# Designing a nanobody against peroxynitrite isomerase

The target is peroxynitrite isomerase from Kineosporiaceae.

Target sequence: MPLAWLIGRWEGAGVVGYPTIESANFGQEVEFRHDGRPFLHYRSQAWELDGAGNRVRPLASETGFWRPGENGDLEVLLTHPTGYVEIYVGSVEGPRVNLHTDMVARTPTAKEYTAAQRMYGLVESDLMWVMDMAAVGQPMQSHASAQLKRVE

Starting nanobody, numbered sequentially: QVQLQESGGGLVQPGGSLRLSCAASGFTFKNYGMSWVRQAPGEGREWVSYISFNGGLIYYADSVKGRFTIARDNVKNTLYLLMDSLKSDDTAVYYCARPARPNYIAIKGFPVGVWGQGTQVTVSS

This is the structural model for those sequences.
């Protein structure tokens, strides 16, 4: 119930950057599915965009589960092909979600990544999100954000 | 000393055109997406348009689509808003706005970190 506004497919674009990487515009597809059990199945794929808005190469993907609890509590479990597993904790209030990492685990070959924070929200029916990250020797700071429109 | 200075406002007839400019200083302009926001008398602030750090993503509010054009010049550190087919409903103070952080899209009420002083646009017959 508290996450019902997320259910569906979303498409849009965003910006990504960090002190250690070149900034880029990206396209993104996001899906939240519900099968009657008390969680959402979440999937996200992103692609770098060129100056004309064409997809030029795959970027980040992630998948996992969004687990609403009592009194607006929220847990999110994510896995990443780049070698990370994350546990987020936070809250949902209306069409607004705030998350921060409780734990980040990484494989031996993954780059350093210690923490992140995320905010998701609806603004005029669009799903908007921002992510701050502490990684690769850098303190917590802005990493990515996007605006997505519901397509299903 | 981050600073945003708007100019180019004025009085114009309905159907007319204006070009607003925003000179940016005190920060690395090319690292930030930028927005225009407006505030009509007695109203809250209304987001108008956004352009990403390199111009690759551009968004408009429905109320201005097809009439307004946002642009940027990262060599001159200047943001522009070209306004055509102006209507009385476009009367407002127009603000140049920068997000608090470089990788934030500052649209539709997401937090804005820095505002200019604004330039008045008045559309009346």
């Amino acid at each position: 119930m508290p996450l019902a506004w997320l259910i569906g497919r979303w498409e849009g674009a965003g910006v990504v950057g960090y002190p250690t990487i070149e900034s880029a515009n990206f396209g993104q597809e996001v899906e939240f599915r519900h099968d009657g059990r008390p969680f959402l199945h979440y999937r996200s794929q992103a692609w770098e965009l060129d100056g004309a808005g064409n997809r030029v190469r795959p970027l980040a993907s992630e998948t996992g589960f969004w687990r609403p609890g009592e009194n607006g509590d929220l847990e999110v479990l994510l896995t990443h092909p780049t070698g990370y597993v994350e546990i987020y904790v936070g809250s949902v209030e209306g069409p607004r979600v705030n998350l921060h990492t409780d734990m980040v685990a990484r494989t031996p070959t993954a780059k350093e990544y210690t923490a992140a924070q995320r905010m998701y929200g609806l603004v005029e029916s669009d799903l908007m999100w921002v992510m701050d990250m502490a990684a690769v020797g850098q303190p917590m700071q802005s990493h990515a954000s996007a605006q997505l429109k519901r397509v299903e | 000393q981050v600073q945003l200075q708007e100019s180019g406002g004025g009085l114009v007839q309905p159907g007319g055109s204006l070009r607003l400019s925003c000179a940016a200083s005190g920060f690395t302009f090319k690292n930030y997406g930028m927005s225009w926001v407006r505030q009509a008398p007695g109203e809250g602030r209304e987001w108008v348009s956004y352009i990403s750090f390199n111009g690759g993503l551009i968004y408009y509010a429905d109320s201005v689509k097809g009439r307004f054009t946002i642009a940027r010049d990262n060599v001159k550190n200047t943001l522009y808003l070209l306004m055509d087919s102006l209507k009385s409903d476009d009367t407002a103070v127009y603000y140049c706005a920068r997000p608090a952080r470089p990788n934030y899209i500052a649209i539709k009420g997401f937090p804005v970190g820095v505002w200019g002083q604004g330039t008045q646009v008045t559309v009346s017959s």

All structures and outcomes here come from computational prediction, and none has been measured.

## Trial 1

Q: Characterise the binding outcome of the nanobody changes Asn54→Leu + Asn103→Tyr + Ile105→Pro.

A: Predicted binding is greatly impaired, and no reliable complex emerges. The changes remove the amides that hydrogen-bond to target Asn25 and Gly17, while proline may disrupt the backbone bond to target Ser145. Their individual effects cannot be separated.

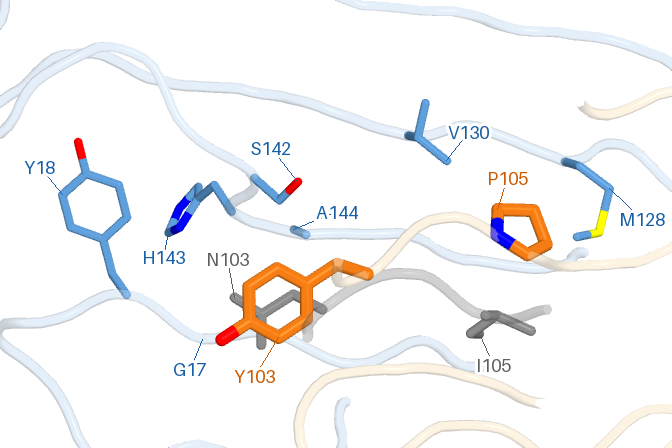
Asn103→Tyr + Ile105→Pro near target Gly17, Met128 and His143, with old side chains gray, new ones orange and target residues blue. Dashes in these pictures mark polar contacts in a single prediction; the description keeps to bonds found in a majority of the models.

## Trial 2

Q: If Asn103→Gly were made, would binding suffer?

A: Yes, predicted binding suffers. In CDR3, Asn103 rests against target Val16, Gly17 and His143 and hydrogen-bonds to the Gly17 backbone. Glycine offers only backbone bonding to target Ser145, which apparently does not compensate in this design.

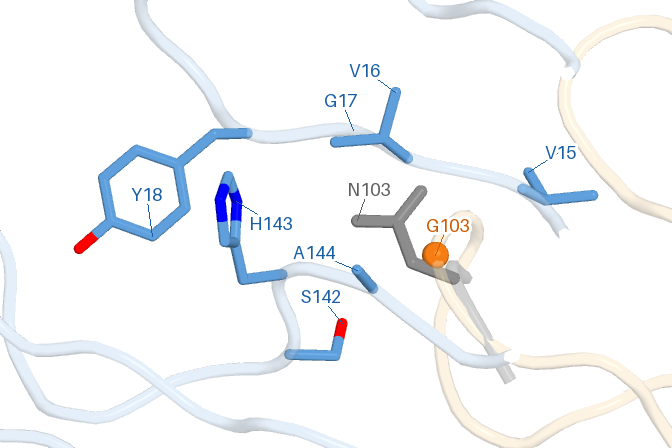
Asn103→Gly beside target Val16, Gly17 and His143.

## Trial 3

Q: True or false: compared with the running best, Gly56→Tyr changes binding very little.

A: True, as modelled. This CDR2 glycine only grazes target Asn25, whereas tyrosine lies against Asn25, Asp50 and Gly51. Losses elsewhere, including binder Ser52's hydrogen bond to target Asn25, may cancel the gain. Glycine stays.

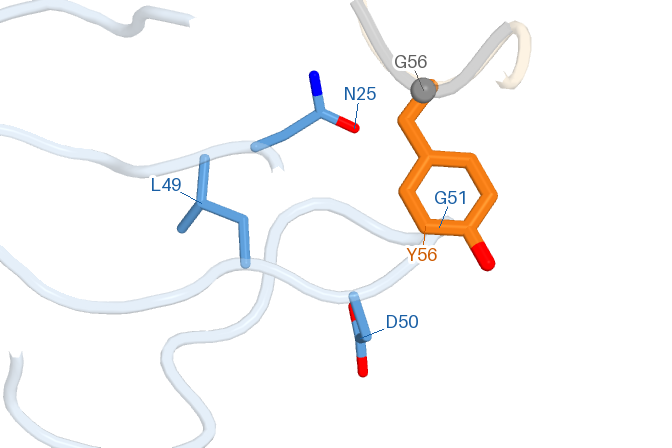
Gly56→Tyr beside target Asn25, Asp50 and Gly51.

## Trial 4

Q: Will Ile105→Leu let the binder engage the target more strongly?

A: Yes, predicted binding strengthens, and the change is kept. Leucine preserves the backbone bond to target Ser145 while trading contact with target Gly14 for Val15 and Gln147. Branching farther from the backbone may fit these strands better.

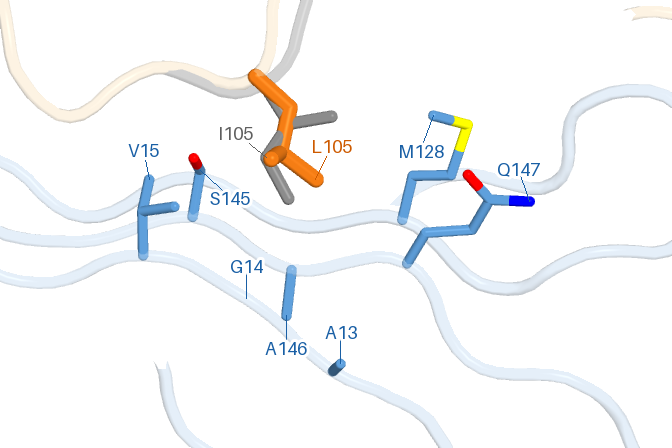
Ile105→Leu among target Gly14, Val15, Ser145 and Gln147.

## Trial 5

Q: Good or bad for binding: Lys108→Asn?

A: Bad, in the prediction. Lysine lies along target Val123 and Glu124, forming a salt bridge with the latter. Asparagine manages only a hydrogen bond to that glutamate, suggesting that this acidic patch rewards reach and positive charge.

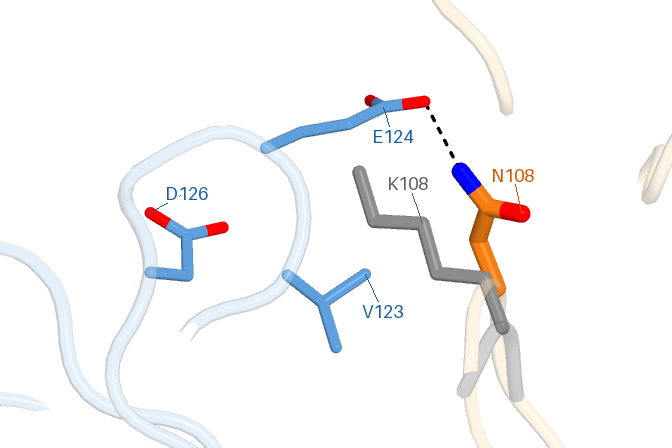
Lys108→Asn near target Val123, Glu124 and Asp126.

## Trial 6

Q: Characterise the binding outcome of Pro111→Leu.

A: Predicted binding improves, and Leu111 joins the running best. Proline has no steady contact, whereas leucine reaches target Val130, plausibly extending CDR3's hydrophobic footprint. Binder Lys108 also switches its salt bridge from target Glu124 to Asp126 and hydrogen-bonds to target Gln147, which may contribute.

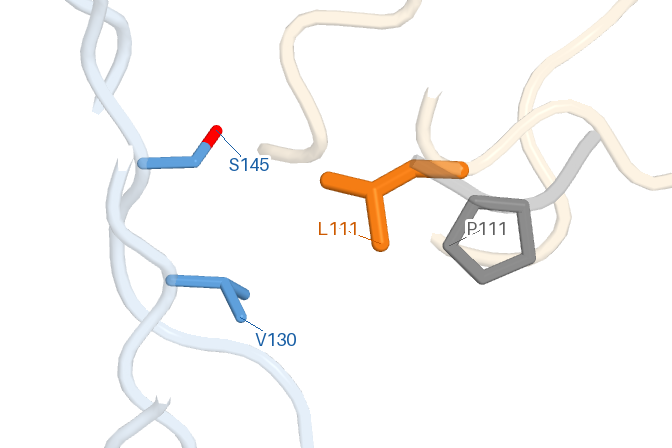
Pro111→Leu near target Val130 and Ser145.

## Trial 7

Q: If Asn31→Lys + Ile58→Thr + Asn103→His were made, would binding suffer?

A: No, it is expected to hold steady, and the changes are not kept. Binder positions 31 and 58 have no lasting contact before or after. His103 still touches target Val16 and Gly17, and its hydrogen bond to target Ser23 may replace the one lost to Gly17.

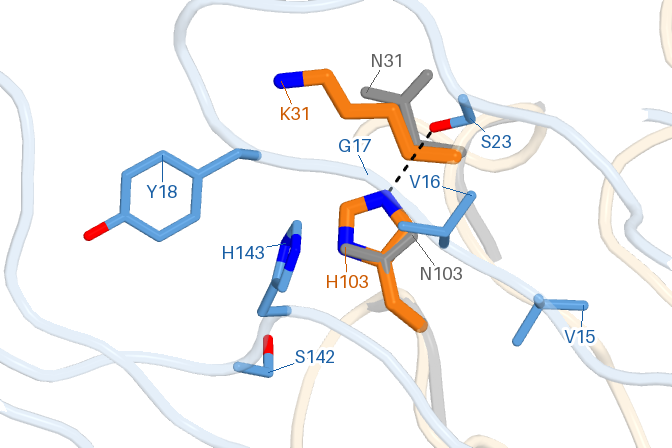
Asn103→His + Asn31→Lys with target Val16, Gly17 and Ser23.

## Trial 8

Q: True or false: compared with the running best, Leu105→Asp changes binding very little.

A: False; predicted binding deteriorates sharply. The backbone hydrogen bond survives, but packing against target Ser145, Ala146 and Gln147 disappears. A carboxylate is probably costly to draw out of water into a site that suits leucine.

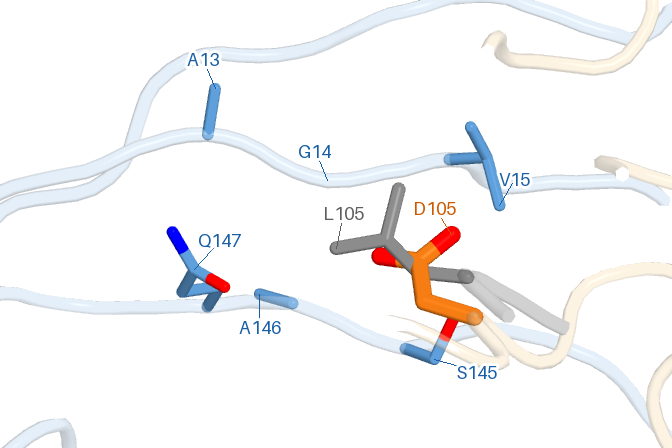
Leu105→Asp beside target Ser145, Ala146 and Gln147.

## Trial 9

Q: Will Ser52→Lys + Gly56→Val + Tyr104→Phe let the binder engage more strongly?

A: No, the prediction is far weaker, and the binder's placement becomes uncertain. The changes remove the hydroxyls linking Ser52 to target Asn25 and Tyr104 to target Asp132. Either loss could matter, as could replacing the flexible glycine.

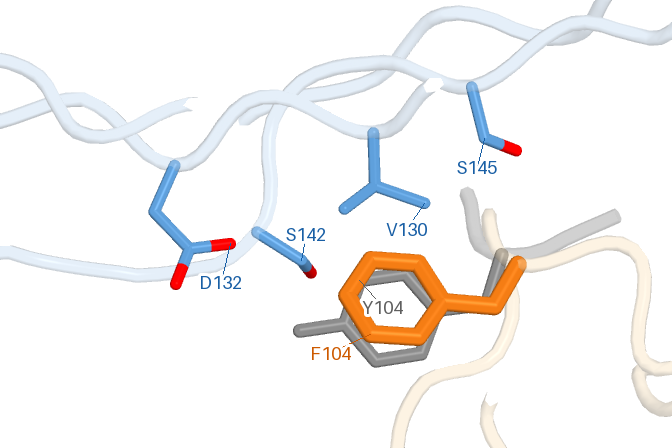
Tyr104→Phe near target Val130, Asp132 and Ser142.

## Trial 10

Q: Good or bad for binding: Phe53→Trp + Leu57→Ile + Leu105→Ile?

A: Very bad, as computed. Trp53 loses target Ala24 and hydrogen-bonds to target Asn25, which loses its bond to binder Ser52. Ile57 keeps leucine's partners. Ile105 reverses an earlier gain, though that need not explain the whole drop.

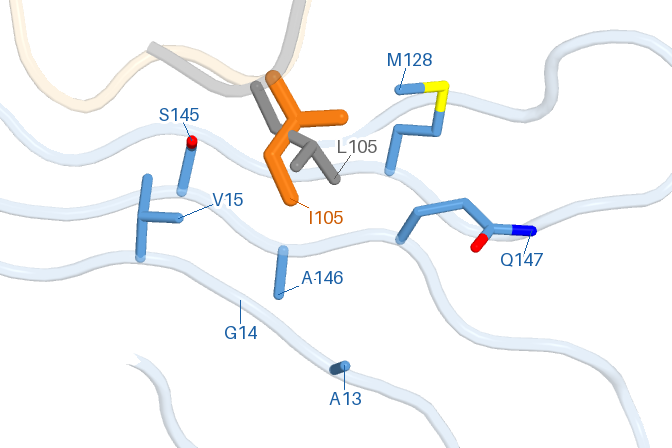
Leu105→Ile near target Gly14, Val15 and Ala146.

## Trial 11

Q: Characterise the binding outcome of Tyr104→Trp.

A: Predicted binding is severely impaired, with no trustworthy arrangement of the complex. Tyrosine sits against target Val130 and Ser142 while hydrogen-bonding to target Asp132. The larger indole probably cannot reproduce that combination of fit and polarity.

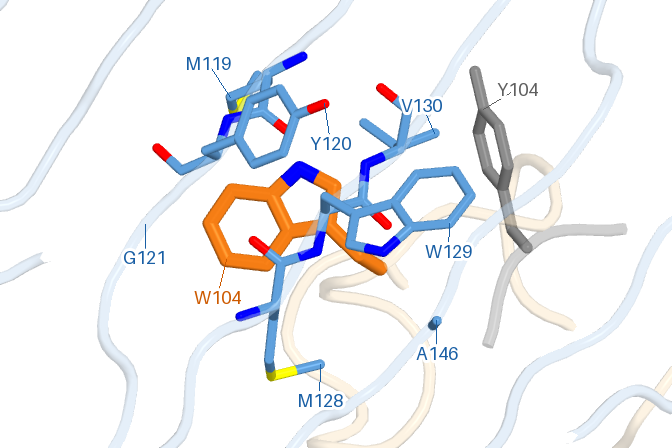
Tyr104→Trp, overlaid on the earlier design's pose, with target Met119, Met128 and Val130.

## Trial 12

Q: If Leu105→Phe were made, would binding suffer?

A: Yes, it is predicted to suffer. Phenylalanine keeps leucine's partners and adds target Gly14 and Val15, but binder Lys108 loses its hydrogen bond to target Gln147. The ring may be too bulky despite touching more of the surface.

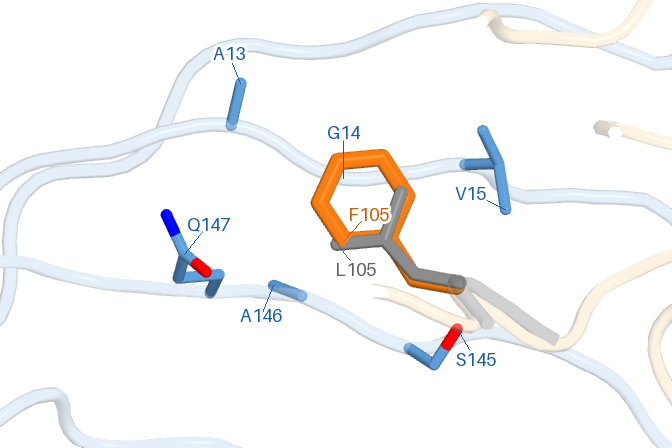
Leu105→Phe among target Gly14, Val15 and Gln147.

## Trial 13

Q: True or false: compared with the running best, Ser52→Asn + Arg101→Asn + Tyr104→Trp changes binding very little.

A: False; modelled binding falls steeply. Asn52 maintains the hydrogen bond to target Asn25, but target Asp132 loses both Arg101's salt bridge and Tyr104's hydrogen bond. Since Trp104 alone is very damaging, the arginine's importance remains unresolved.

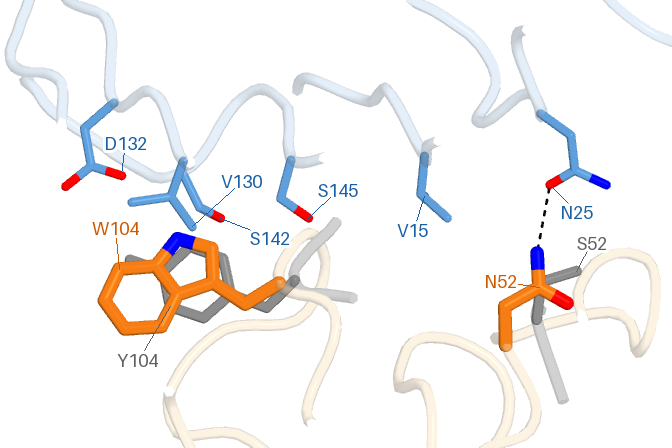
Tyr104→Trp + Ser52→Asn with target Asn25, Val130 and Asp132.

## Trial 14

Q: Will Gly56→Ser let the binder engage more strongly?

A: No, less strongly in the prediction. Where glycine merely brushes the target, serine hydrogen-bonds to target Asn25 and rests against target Gly51. These added contacts do not explain the decline.

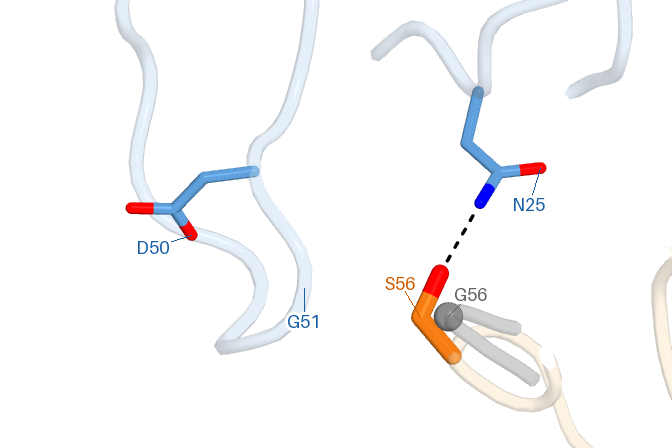
Gly56→Ser beside target Asn25, Asp50 and Gly51.

## Trial 15

Q: Good or bad for binding: Ile58→Thr + Phe110→Leu + Val112→Ile?

A: Good, as predicted, and all three are carried forward. Leu110 retains target Met128 and exchanges target Met119 for Val123, whose backbone gains a hydrogen bond from binder Lys108. The smaller side chain may help CDR3 settle. Binder positions 58 and 112 still lack steady contacts, but could contribute indirectly.

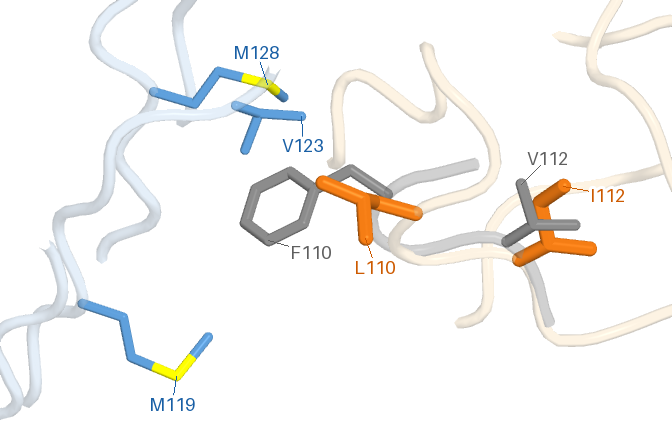
Phe110→Leu + Val112→Ile with target Met119, Val123 and Met128.

## Trial 16

Q: Characterise the binding outcome of Tyr50→Ile + Asn54→Pro + Leu111→Val.

A: Computed binding is greatly impaired. Binder position 50 remains peripheral, and Val111 still meets target Val130. Pro54 touches target Val15, but target Asn25 loses its bonds to binder positions 52 and 54 and its contact with binder Leu57. Proline may distort CDR2, though it is not tested alone.

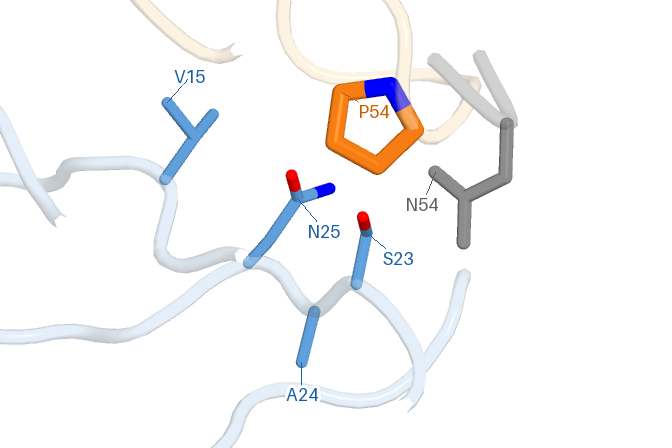
Asn54→Pro near target Val15, Ala24 and Asn25.

## Trial 17

Q: If Leu105→Asn were made, would binding suffer?

A: Yes, predicted binding suffers badly. Asparagine adds a hydrogen bond to target Ser145 but gives up packing against target Val15, Ser145, Ala146 and Gln147. Since this neutral residue fails as aspartate does, lost hydrophobic packing is the likely common cause.

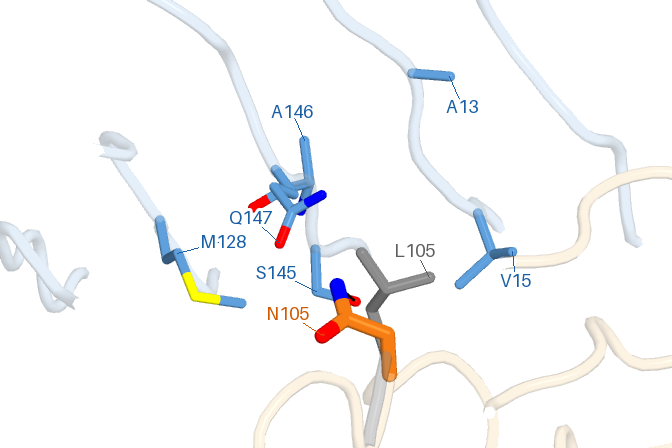
Leu105→Asn among target Val15, Ser145 and Gln147.

## Trial 18

Q: True or false: compared with the running best, Asn103→Gly changes binding very little.

A: True in this prediction, and Asn103 stays. Glycine again loses target Val16, Gly17 and His143. This time, binder Asn31's backbone bonds to target Ser23 and binder Phe53 reaches target Glu22 and Asn25, possibly offsetting the penalty seen in trial 2.

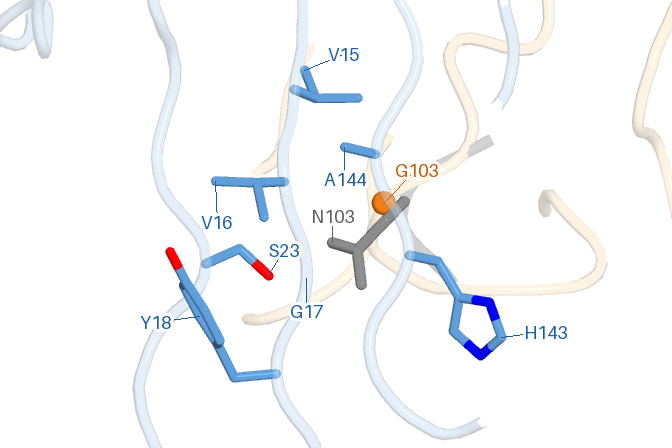
Asn103→Gly near target Val16, Gly17, Ser23 and His143.

## What this target wants

The best design comes from trial 15 and is predicted to bind far better than the start. It carries Ile58→Thr + Ile105→Leu + Phe110→Leu + Pro111→Leu + Val112→Ile.

Final sequence: QVQLQESGGGLVQPGGSLRLSCAASGFTFKNYGMSWVRQAPGEGREWVSYISFNGGLTYYADSVKGRFTIARDNVKNTLYLLMDSLKSDDTAVYYCARPARPNYLAIKGLLIGVWGQGTQVTVSS

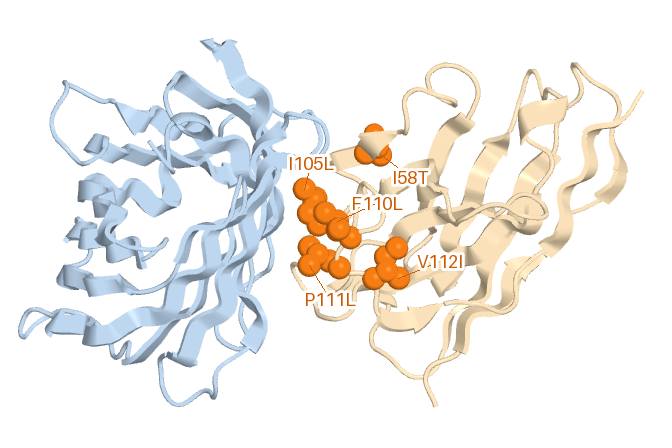
The final complex, with the target pale blue, the binder pale orange and side chains that differ from the start as orange spheres.

The predictions favor a CDR3 that hydrogen-bonds through its backbone to target Ser145 and covers the surrounding strands with medium-sized aliphatic side chains. Leucine at binder positions 105 and 111 has the clearest support, since each helps as a single change. Binder Ile107 and Leu110 extend that surface over target Met128.

Around this core, the favored designs keep Tyr104 bonded to target Asp132 and a long, positive Lys108 near target Glu124 and Asp126. In CDR2, the small polar Ser52 and Asn54 hold target Asn25, flanked by the binder's hydrophobic Phe53 and Leu57. Binder position 103 is more tolerant, depending on the rest of the design.

The predictions disfavor polar or aromatic replacements for Leu105, tryptophan at 104, asparagine at 108, serine at 56, and combinations that disrupt CDR2's bonds to target Asn25. Extra contacts alone do not ensure stronger predicted binding.